# Changing a nanobody against an ArsR family regulator

The target is an ArsR family transcriptional regulator from Dictyoglomus.

Target sequence: MPKKENYTALSDEALQNMSDILKILAHPLRIKLIFILAQNSATVSDLLKILNVRQPNLSQHLTLLKRVKLLKTKREGKSVYYQLSHPEIRDLLESINEITKEIQR

Starting nanobody, numbered sequentially along the chain: EVQLVESGGGVVQPGGSLRLSCAASGFNSSRVSNYWYRQAAGIERELIARIMSSGELYYVDSVKGRFTISRDNSENTMYLQMNSLRAEDTGLYYCAASIFDDVIQELVKYWGQGTLVTVSS

Predicted complex (target, then binder):
């Protein structure tokens, strides 16, 4: 029987925190935003040129991602640039994309 | 335009070393996942090394301890240092990158043309 000493268990709180992040990631527009912003920081104006969405919709998603600290902002002159706070999130999403390809063939 | 250009292949004796380069243009290689693959004759292309955007590294067991992947961000170039080369390392070596393409709005793997490495006595 293996010993249980020195385990790092996933507490109920840790499981809930993980679930909350996964729910935030579970949206196609937010997935696109993460890939775009991981590769280049961008203003809202930049993102509107790339994405076919209205500004209030885009702003809601950016605000949500920033509130949960998946994005951060940097002001340069009059412009506010969004950027990815944790590069690991891109890597996670890339892994999920590879899994989806395997499932679909 | 996204481009990846490999260089540094050649003929080397067993036990020798080579350094492969993958020069990238049209994207920032430090912000995406970068890969080295190799393809021996008659075999499917095999992932041998990867550096994730976070810097996390992967090596296939057959090259661990002999090959080292690295990036030079100032030159937008990835490298594969290959030491203690063996005959079974012979093949066509490709670099690749997984890039989110803004136009088609998909994650796409882009490939170089390959550089030939031959390990023979």
């Amino acid at each position: 029987m293996p010993k249980k000493e020195n385990y790092t268990a996933l507490s109920d709180e840790a499981l809930q925190n993980m679930s909350d992040i996964l729910k935030i990631l579970a949206h196609p527009l937010r997935i696109k935003l993460i890939f775009i912003l991981a590769q280049n920081s961008a203003t809202v104006s930049d993102l509107l040129k790339i994405l076919n969405v209205r500004q209030p919709n885009l702003s809601q998603h950016l605000t949500l991602l920033k509130r949960v600290k998946l994005l951060k902002t940097k002001r340069e002159g009059k412009s506010v640039y969004y950027q990815l706070s944790h590069p690991e999130i891109r890597d996670l999403l890339e892994s999920i994309n590879e899994i989806t390809k395997e499932i679909q063939r | 335009e996204v481009q990846l250009v490999e260089s540094g292949g050649g003929v080397v004796q067993p036990g020798g070393s080579l350094r492969l380069s993958c020069a990238a243009s049209g994207f920032n290689s430090s912000r995406v996942s970068n890969y080295w693959y190799r393809q021996a004759a008659g075999i499917e292309r095999e992932l041998i090394a990867r550096i994730m955007s976070s810097g996390e590294l992967y090596y296939v067991d057959s090259v661990k301890g002999r090959f080292t992947i690295s990036r030079d961000n100032s030159e937008n170039t990835m490298y594969l240092q290959m030491n203690s080369l063996r005959a079974e390392d012979t093949g066509l070596y490709y670099c690749a990158a997984s890039i989110f393409d803004d136009v088609i709005q998909e994650l796409v793997k882009y490939w170089g043309q390959g550089t030939l490495v031959t390990v023979s006595s």

All structures and binding outcomes here are computer predictions, not measurements.

## Variant 1

What happens when the nanobody takes Ser33 to Lys in CDR1, Met52 to Tyr in CDR2, and Ile99 to Pro and Phe100 to Trp in CDR3?

Prediction: The variant greatly underperforms in silico, and the starting design remains the reference. There, Ser33 hydrogen-bonds to target Glu94, and Phe100 rests against target Lys32, Phe35 and Ile36. The variant cannot be placed reliably, so its contacts are unknown.

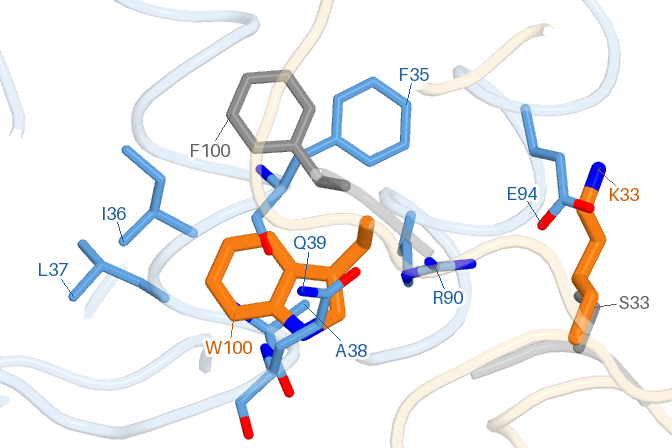
Phe100 to Trp and Ser33 to Lys on the reference pose, with old side chains gray, new ones orange and target residues, including Phe35 and Glu94, blue. Each close-up shows one of several predicted models, with close polar atoms joined by dashes; some don't hold up in repeat predictions, and the text doesn't count them.

## Variant 2

How do Arg31 to Tyr and Val32 to Asp in CDR1 fare with Asp102 to Trp and Leu107 to Ser in CDR3?

Prediction: They are computed to be highly unfavorable and are dropped. No dependable pose emerges. In the reference, Val32 lies against target Gln39 and Arg90, and Leu107 against target Phe35, Glu94 and Asn97. Polar replacements may spoil that packing.

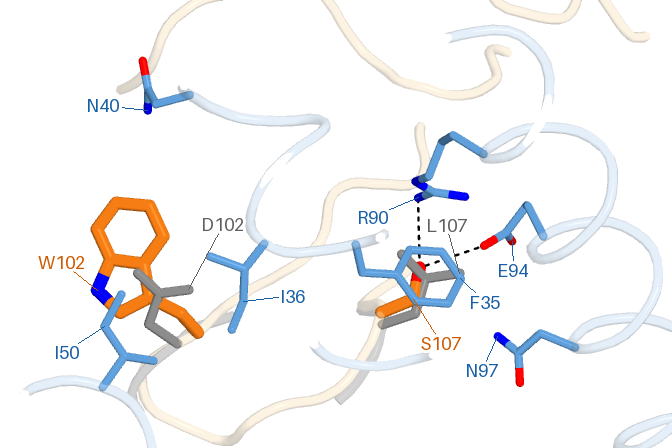
Asp102 to Trp and Leu107 to Ser, with target Phe35, Ile50 and Asn97.

## Variant 3

What follows from Ser33 to Ala in CDR1 and Ser53 to Arg in CDR2?

Prediction: The variant is predicted to bind more weakly, so the reference stands. Its two serines hydrogen-bond to target Glu94 and Asp91, respectively. The new geometry is uncertain, but alanine has no hydroxyl, and arginine may be too long to replace serine's bond.

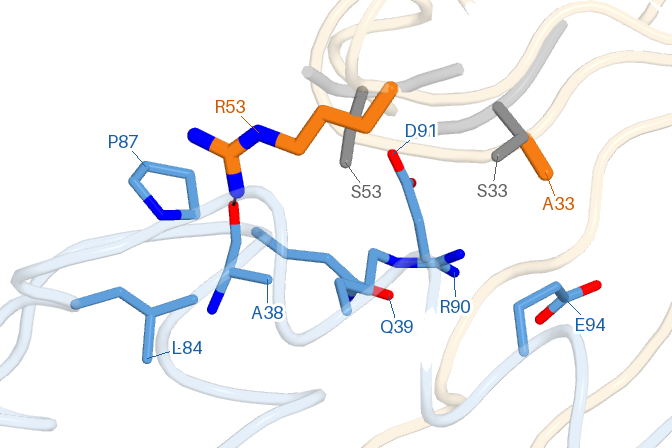
Ser53 to Arg and Ser33 to Ala, with target Asp91 and Glu94.

## Variant 4

What comes of pairing Ser53 to Tyr in CDR2 with Phe100 to Thr in CDR3?

Prediction: The pair is predicted to diminish binding sharply and is discarded. Threonine probably cannot cover target Phe35 and Ile36 as the phenyl ring does, though no trustworthy pose shows this, and the tyrosine may also contribute.

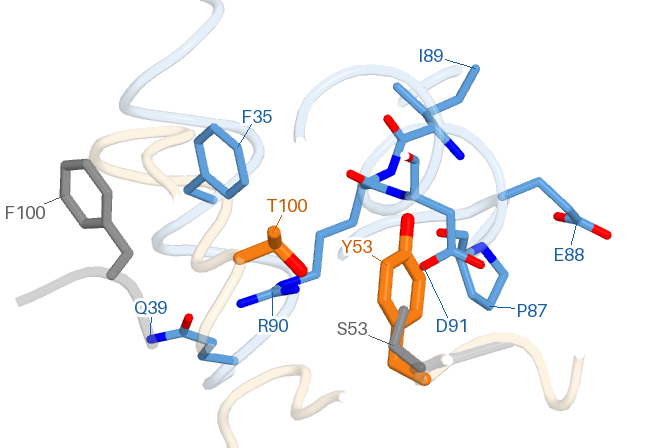
Phe100 to Thr and Ser53 to Tyr on the reference pose, with target Phe35 and Asp91.

## Variant 5

How does Met52 to Arg in CDR2 fare alongside Phe100 to Glu, Asp102 to Leu and Leu107 to Gln in CDR3?

Prediction: The set underperforms badly in silico and is not kept. Its placement is unresolved. Both hydrophobic side chains that meet target Phe35, Phe100 and Leu107, become polar, which could mask any benefit from the other changes.

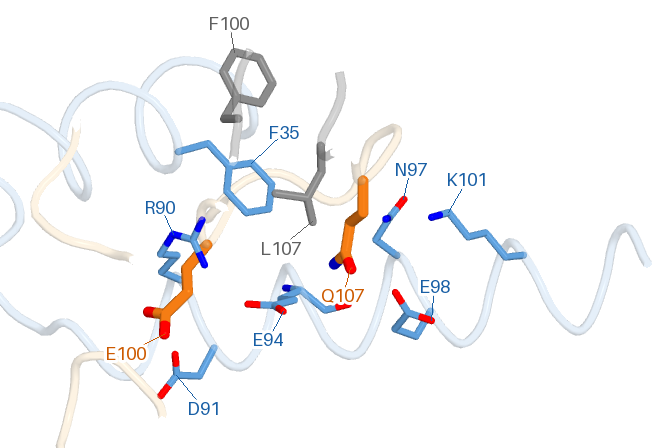
Leu107 to Gln and Phe100 to Glu on the reference pose, with target Phe35 and Asn97.

## Variant 6

What about Arg31 to Glu in CDR1, Met52 to Ile in CDR2, and Ile99 to Leu and Asp102 to Glu in CDR3?

Prediction: Much weaker binding is predicted, and the reference holds. Its Arg31 contacts target Ala38 and Gln39, while Met52 contacts target Asp91. Without a reliable new structure, the contacts do not explain the loss.

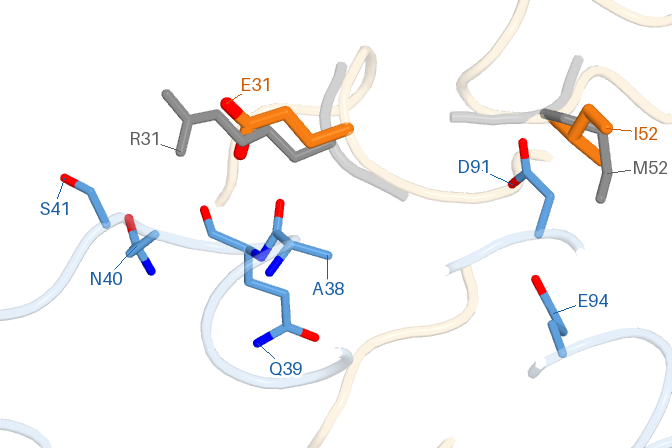
Arg31 to Glu and Met52 to Ile, with target Ala38, Gln39 and Asp91.

## Variant 7

What do Ile99 to Glu and Leu107 to Asn, both in CDR3, do?

Prediction: They are computed to be strongly unfavorable and are left behind. Ile99 only grazes the target, whereas Leu107 sits against target Phe35. Losing leucine's nonpolar surface is a plausible cost, but the variant has no settled pose to check.

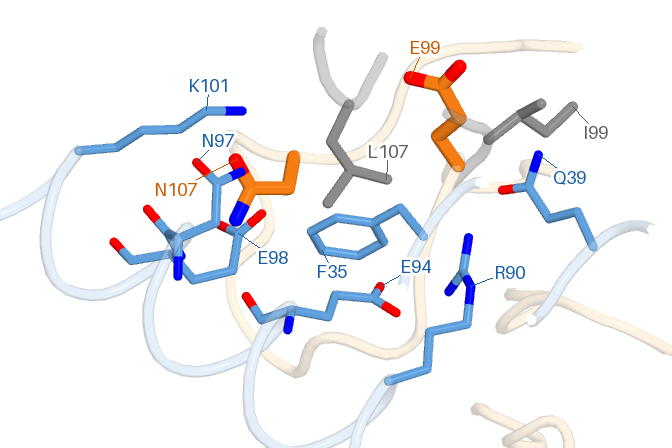
Leu107 to Asn and Ile99 to Glu on the reference pose, with target Phe35 and Arg90.

## Variant 8

How does the nanobody respond to Val32 to Met in CDR1 and Asp102 to Ala in CDR3?

Prediction: It underperforms in silico, leaving the reference in place. Met32 keeps valine's contact with target Gln39 but loses target Arg90. Ala102 only brushes target Ile50, which aspartate leaned against. Thinner packing at either site could explain the decline.

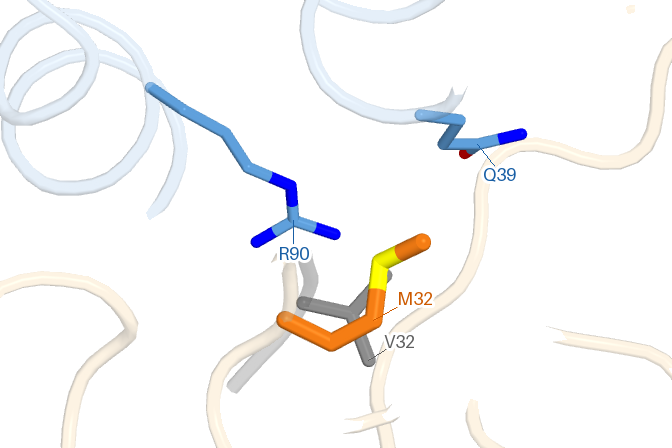
Val32 to Met, with target Gln39 and Arg90.

## Variant 9

What is the effect of Val32 to Trp in CDR1 with Ser54 to Lys in CDR2?

Prediction: The changes are predicted to diminish binding greatly and are dropped. The pose is uncertain. Tryptophan may crowd valine's place beside target Gln39 and Arg90, and lysine may not reproduce Ser54's hydrogen bonding to target Asp91.

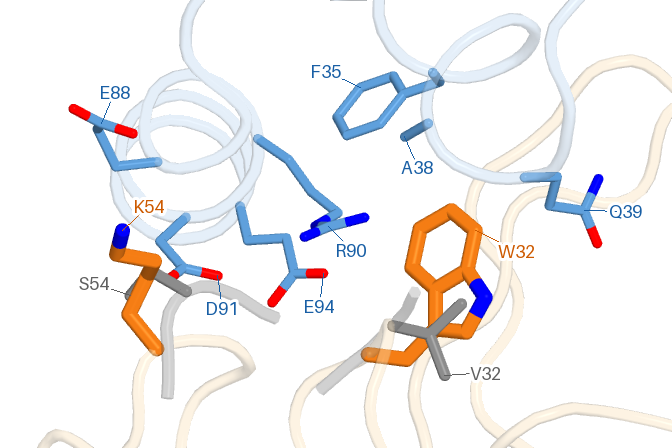
Val32 to Trp and Ser54 to Lys, with target Gln39, Arg90 and Asp91.

## Variant 10

What if CDR1 takes Arg31 to Thr and Val32 to Tyr?

Prediction: The variant is predicted to bind far more weakly and is set aside. Both original residues touch target Gln39. A ring may fit poorly in valine's place, although no credible complex confirms it.

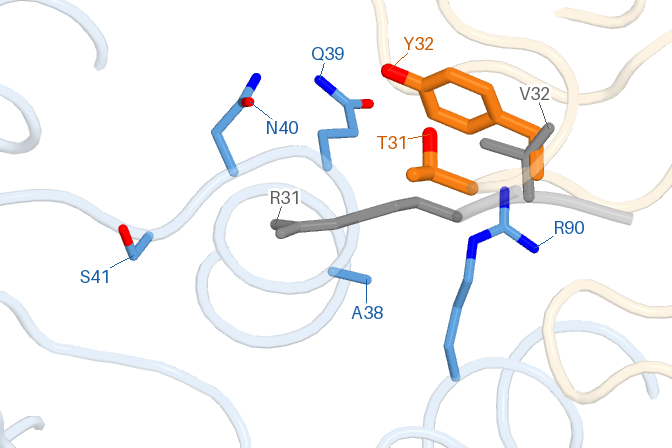
Arg31 to Thr and Val32 to Tyr, with target Gln39 and Arg90.

## Variant 11

How do Arg31 to Val in CDR1 and Leu107 to Tyr in CDR3 compare with the reference?

Prediction: They underperform by a wide margin in silico and are not retained. The new contacts cannot be assigned. Tyrosine may be too bulky or polar for leucine's site beside target Phe35, Glu94 and Asn97.

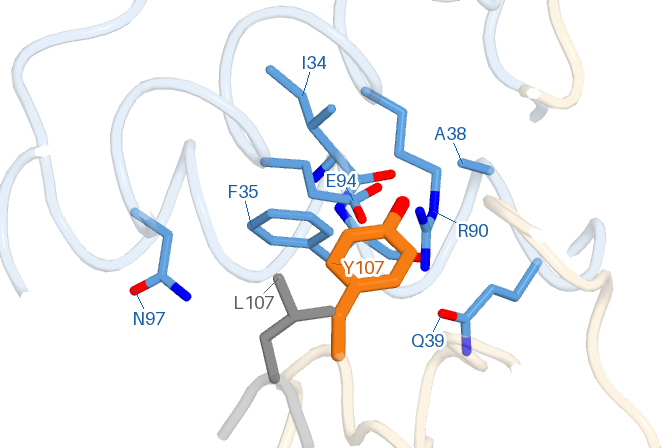
Leu107 to Tyr on the reference pose, with target Phe35, Glu94 and Asn97.

## Variant 12

What happens with Met52 to Arg and Ser53 to His, both in CDR2?

Prediction: The variant outperforms in silico and becomes the reference. Met52 simply rested against target Asp91. Arg52 keeps that contact, hydrogen-bonds to the target's Asp91 backbone and Ser95, and forms a salt bridge with target Glu94. His53 trades serine's bonds to target Asp91 for packing against target Pro87 and Arg90.

The nanobody loses hydrogen bonds from Tyr35 to target Glu94 and from the Ser54 backbone to target Asp91. A long, positive side chain on this acidic helix plausibly compensates, though neither change is tested alone.

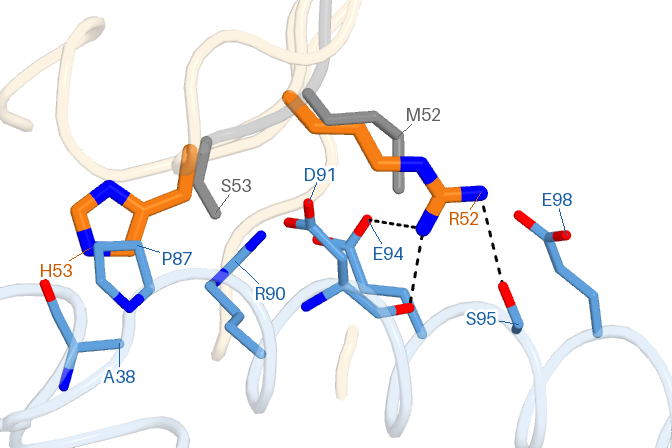
Met52 to Arg and Ser53 to His, with target Pro87, Asp91, Glu94 and Ser95.

## Variant 13

What does Asp102 to Leu in CDR3 do by itself?

Prediction: It is predicted to boost binding and is carried forward. Aspartate met only target Ile50, while leucine also reaches target Ile36. Matching these nonpolar residues with a nonpolar partner apparently outweighs the lost packing between nanobody Gln105 and target Lys32. The same change appears in variant 5, so a losing combination can contain a useful change.

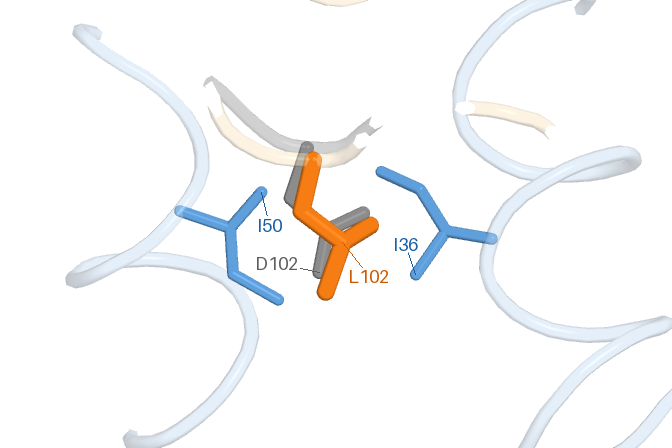
Asp102 to Leu, with target Ile36 and Ile50.

## Variant 14

What results from Arg31 to Val in CDR1, His53 to Ala and Glu56 to Lys in CDR2, and Ile99 to Val in CDR3?

Prediction: The variant is predicted to bind more tightly and is the new reference. Val31 gives up arginine's contacts with target Ala38, stays against target Gln39 and gains a backbone hydrogen bond to target Arg90. Ala53 exchanges histidine's packing for a backbone hydrogen bond to target Asp91.

Lys56 makes no lasting contact, and Val99 stays peripheral. Meanwhile, nanobody Arg50 gains salt bridges to target Glu94 and Glu98. Smaller side chains may let the loops settle differently, but no single change can take the credit.

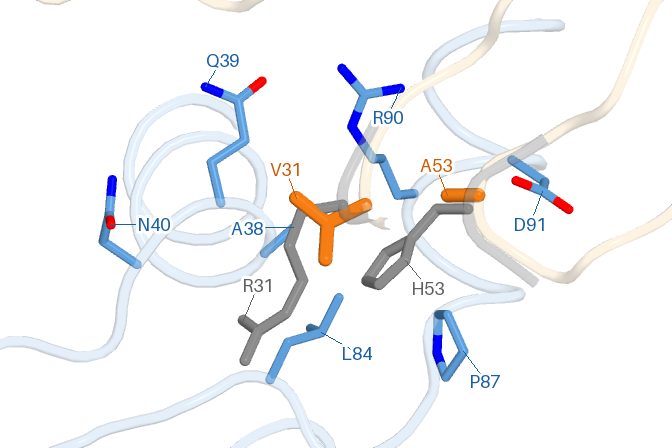
Arg31 to Val and His53 to Ala, with target Gln39, Arg90 and Asp91.

## Variant 15

How do Ser30 to Gly, Val31 to Phe and Asn34 to Val in CDR1 fare with Phe100 to Tyr in CDR3?

Prediction: They are computed to be unfavorable and are discarded. Phe31 lacks valine's backbone bond to target Arg90, Tyr100 loses the ring's contact with target Lys32, and nanobody Arg50 loses its salt bridges. Any of these losses could matter. Positions 30 and 34 have no persistent target contact before or after.

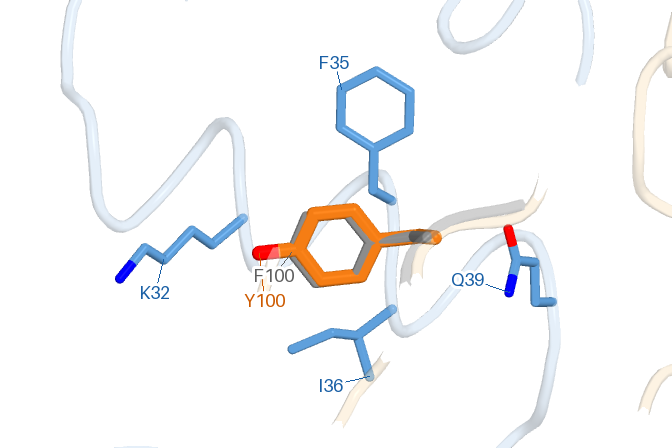
Phe100 to Tyr, with target Lys32, Phe35 and Ile36.

## Variant 16

What about Val32 to Gly in CDR1, Arg52 to Pro and Ala53 to Leu in CDR2, and Val99 to Leu in CDR3?

Prediction: The variant severely underperforms in silico, so the reference stays. Gly32 loses valine's packing, and Pro52 still touches target Asp91 but lacks arginine's salt bridge and hydrogen bonds. Leu53 adds packing against target Ala38, Pro87 and Arg90, and hydrogen bonds appear elsewhere, apparently without making up the loss.

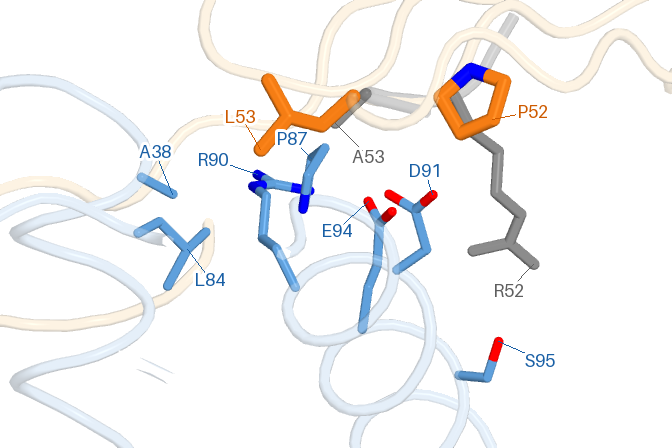
Ala53 to Leu and Arg52 to Pro, with target Pro87, Asp91 and Glu94.

## Variant 17

What follows from Val32 to Gly in CDR1 with Lys109 to Arg in CDR3?

Prediction: The pair is predicted to diminish binding steeply and is not adopted. Gly32 loses target Gln39 and scarcely reaches target Arg90, while nanobody Leu102 comes off target Ile50. Arg109 gains only a glancing contact with target Glu98, so the missing valine seems the likelier cause.

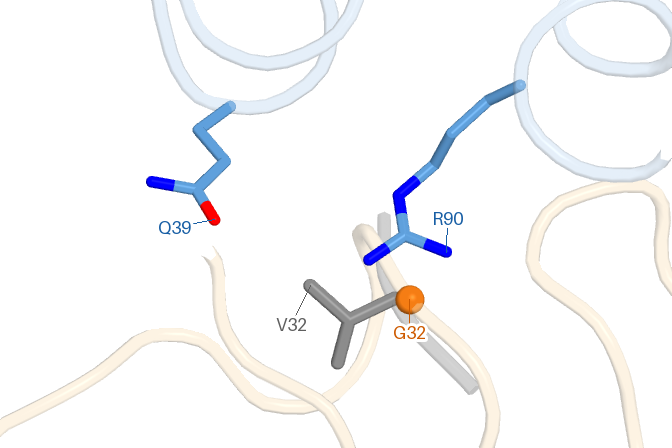
Val32 to Gly, with target Gln39 and Arg90.

## Variant 18

What comes of Tyr35 to Phe in CDR1, Ser54 to Asp in CDR2, and Ser98 to Gly and Phe100 to Ile in CDR3?

Prediction: The set is computed to be very unfavorable and is dropped. No reliable pose results. Aspartate may be repelled by Ser54's partners, target Glu88 and Asp91, and isoleucine may cover target Phe35 and Ile36 less well than a ring.

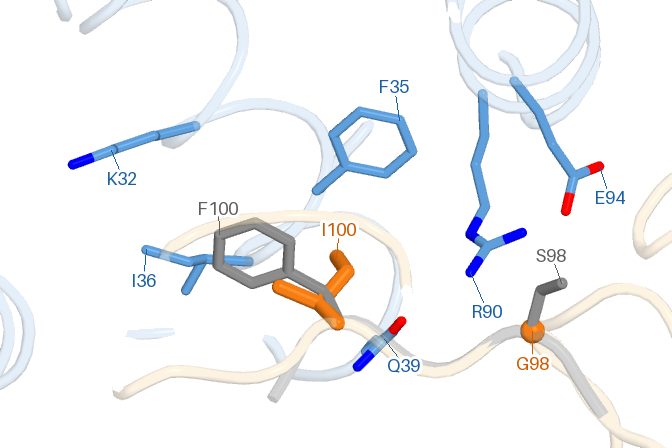
Phe100 to Ile and Ser98 to Gly on the reference pose, with target Phe35, Ile36 and Arg90.

## What the predictions favor

Variant 14 is the best overall and is predicted to bind far more tightly than the start. It carries Arg31 to Val, Met52 to Arg, Ser53 to Ala, Glu56 to Lys, Ile99 to Val and Asp102 to Leu.

Final sequence: EVQLVESGGGVVQPGGSLRLSCAASGFNSSVVSNYWYRQAAGIERELIARIRASGKLYYVDSVKGRFTISRDNSENTMYLQMNSLRAEDTGLYYCAASVFDLVIQELVKYWGQGTLVTVSS

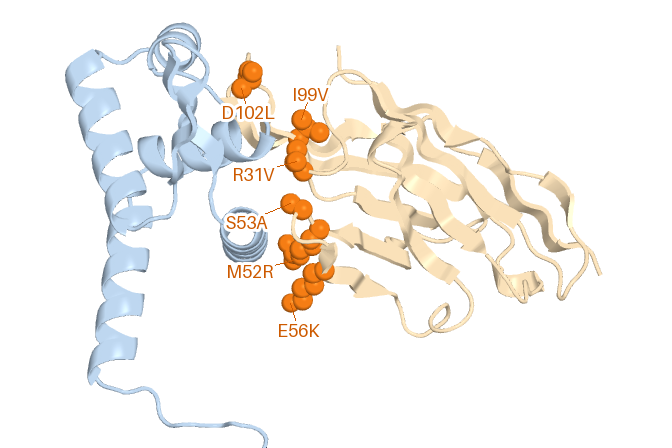
The final complex, with the target pale blue, the nanobody pale orange and side chains that differ from the start as orange spheres.

Against the target's acidic Asp91, Glu94 and Glu98, the predictions favor arginines at nanobody positions 50 and 52, supported by hydrogen bonds from Ser33, Ser54 and the Ala53 backbone. Against target Phe35, Ile36 and Ile50, they favor a hydrophobic CDR3 with Phe100, Leu102 and Leu107, of which only Leu102 is tested in isolation. Beside target Gln39 and Arg90, they favor compact valines at nanobody positions 31 and 32.

Every variant that replaces nanobody Val32, Ser33, Ser54, Phe100 or Leu107 underperforms in silico, though always alongside other changes. The predictions therefore caution against shrinking or enlarging Val32, removing those serine hydroxyls, or putting polar or bulkier side chains at positions 100 and 107.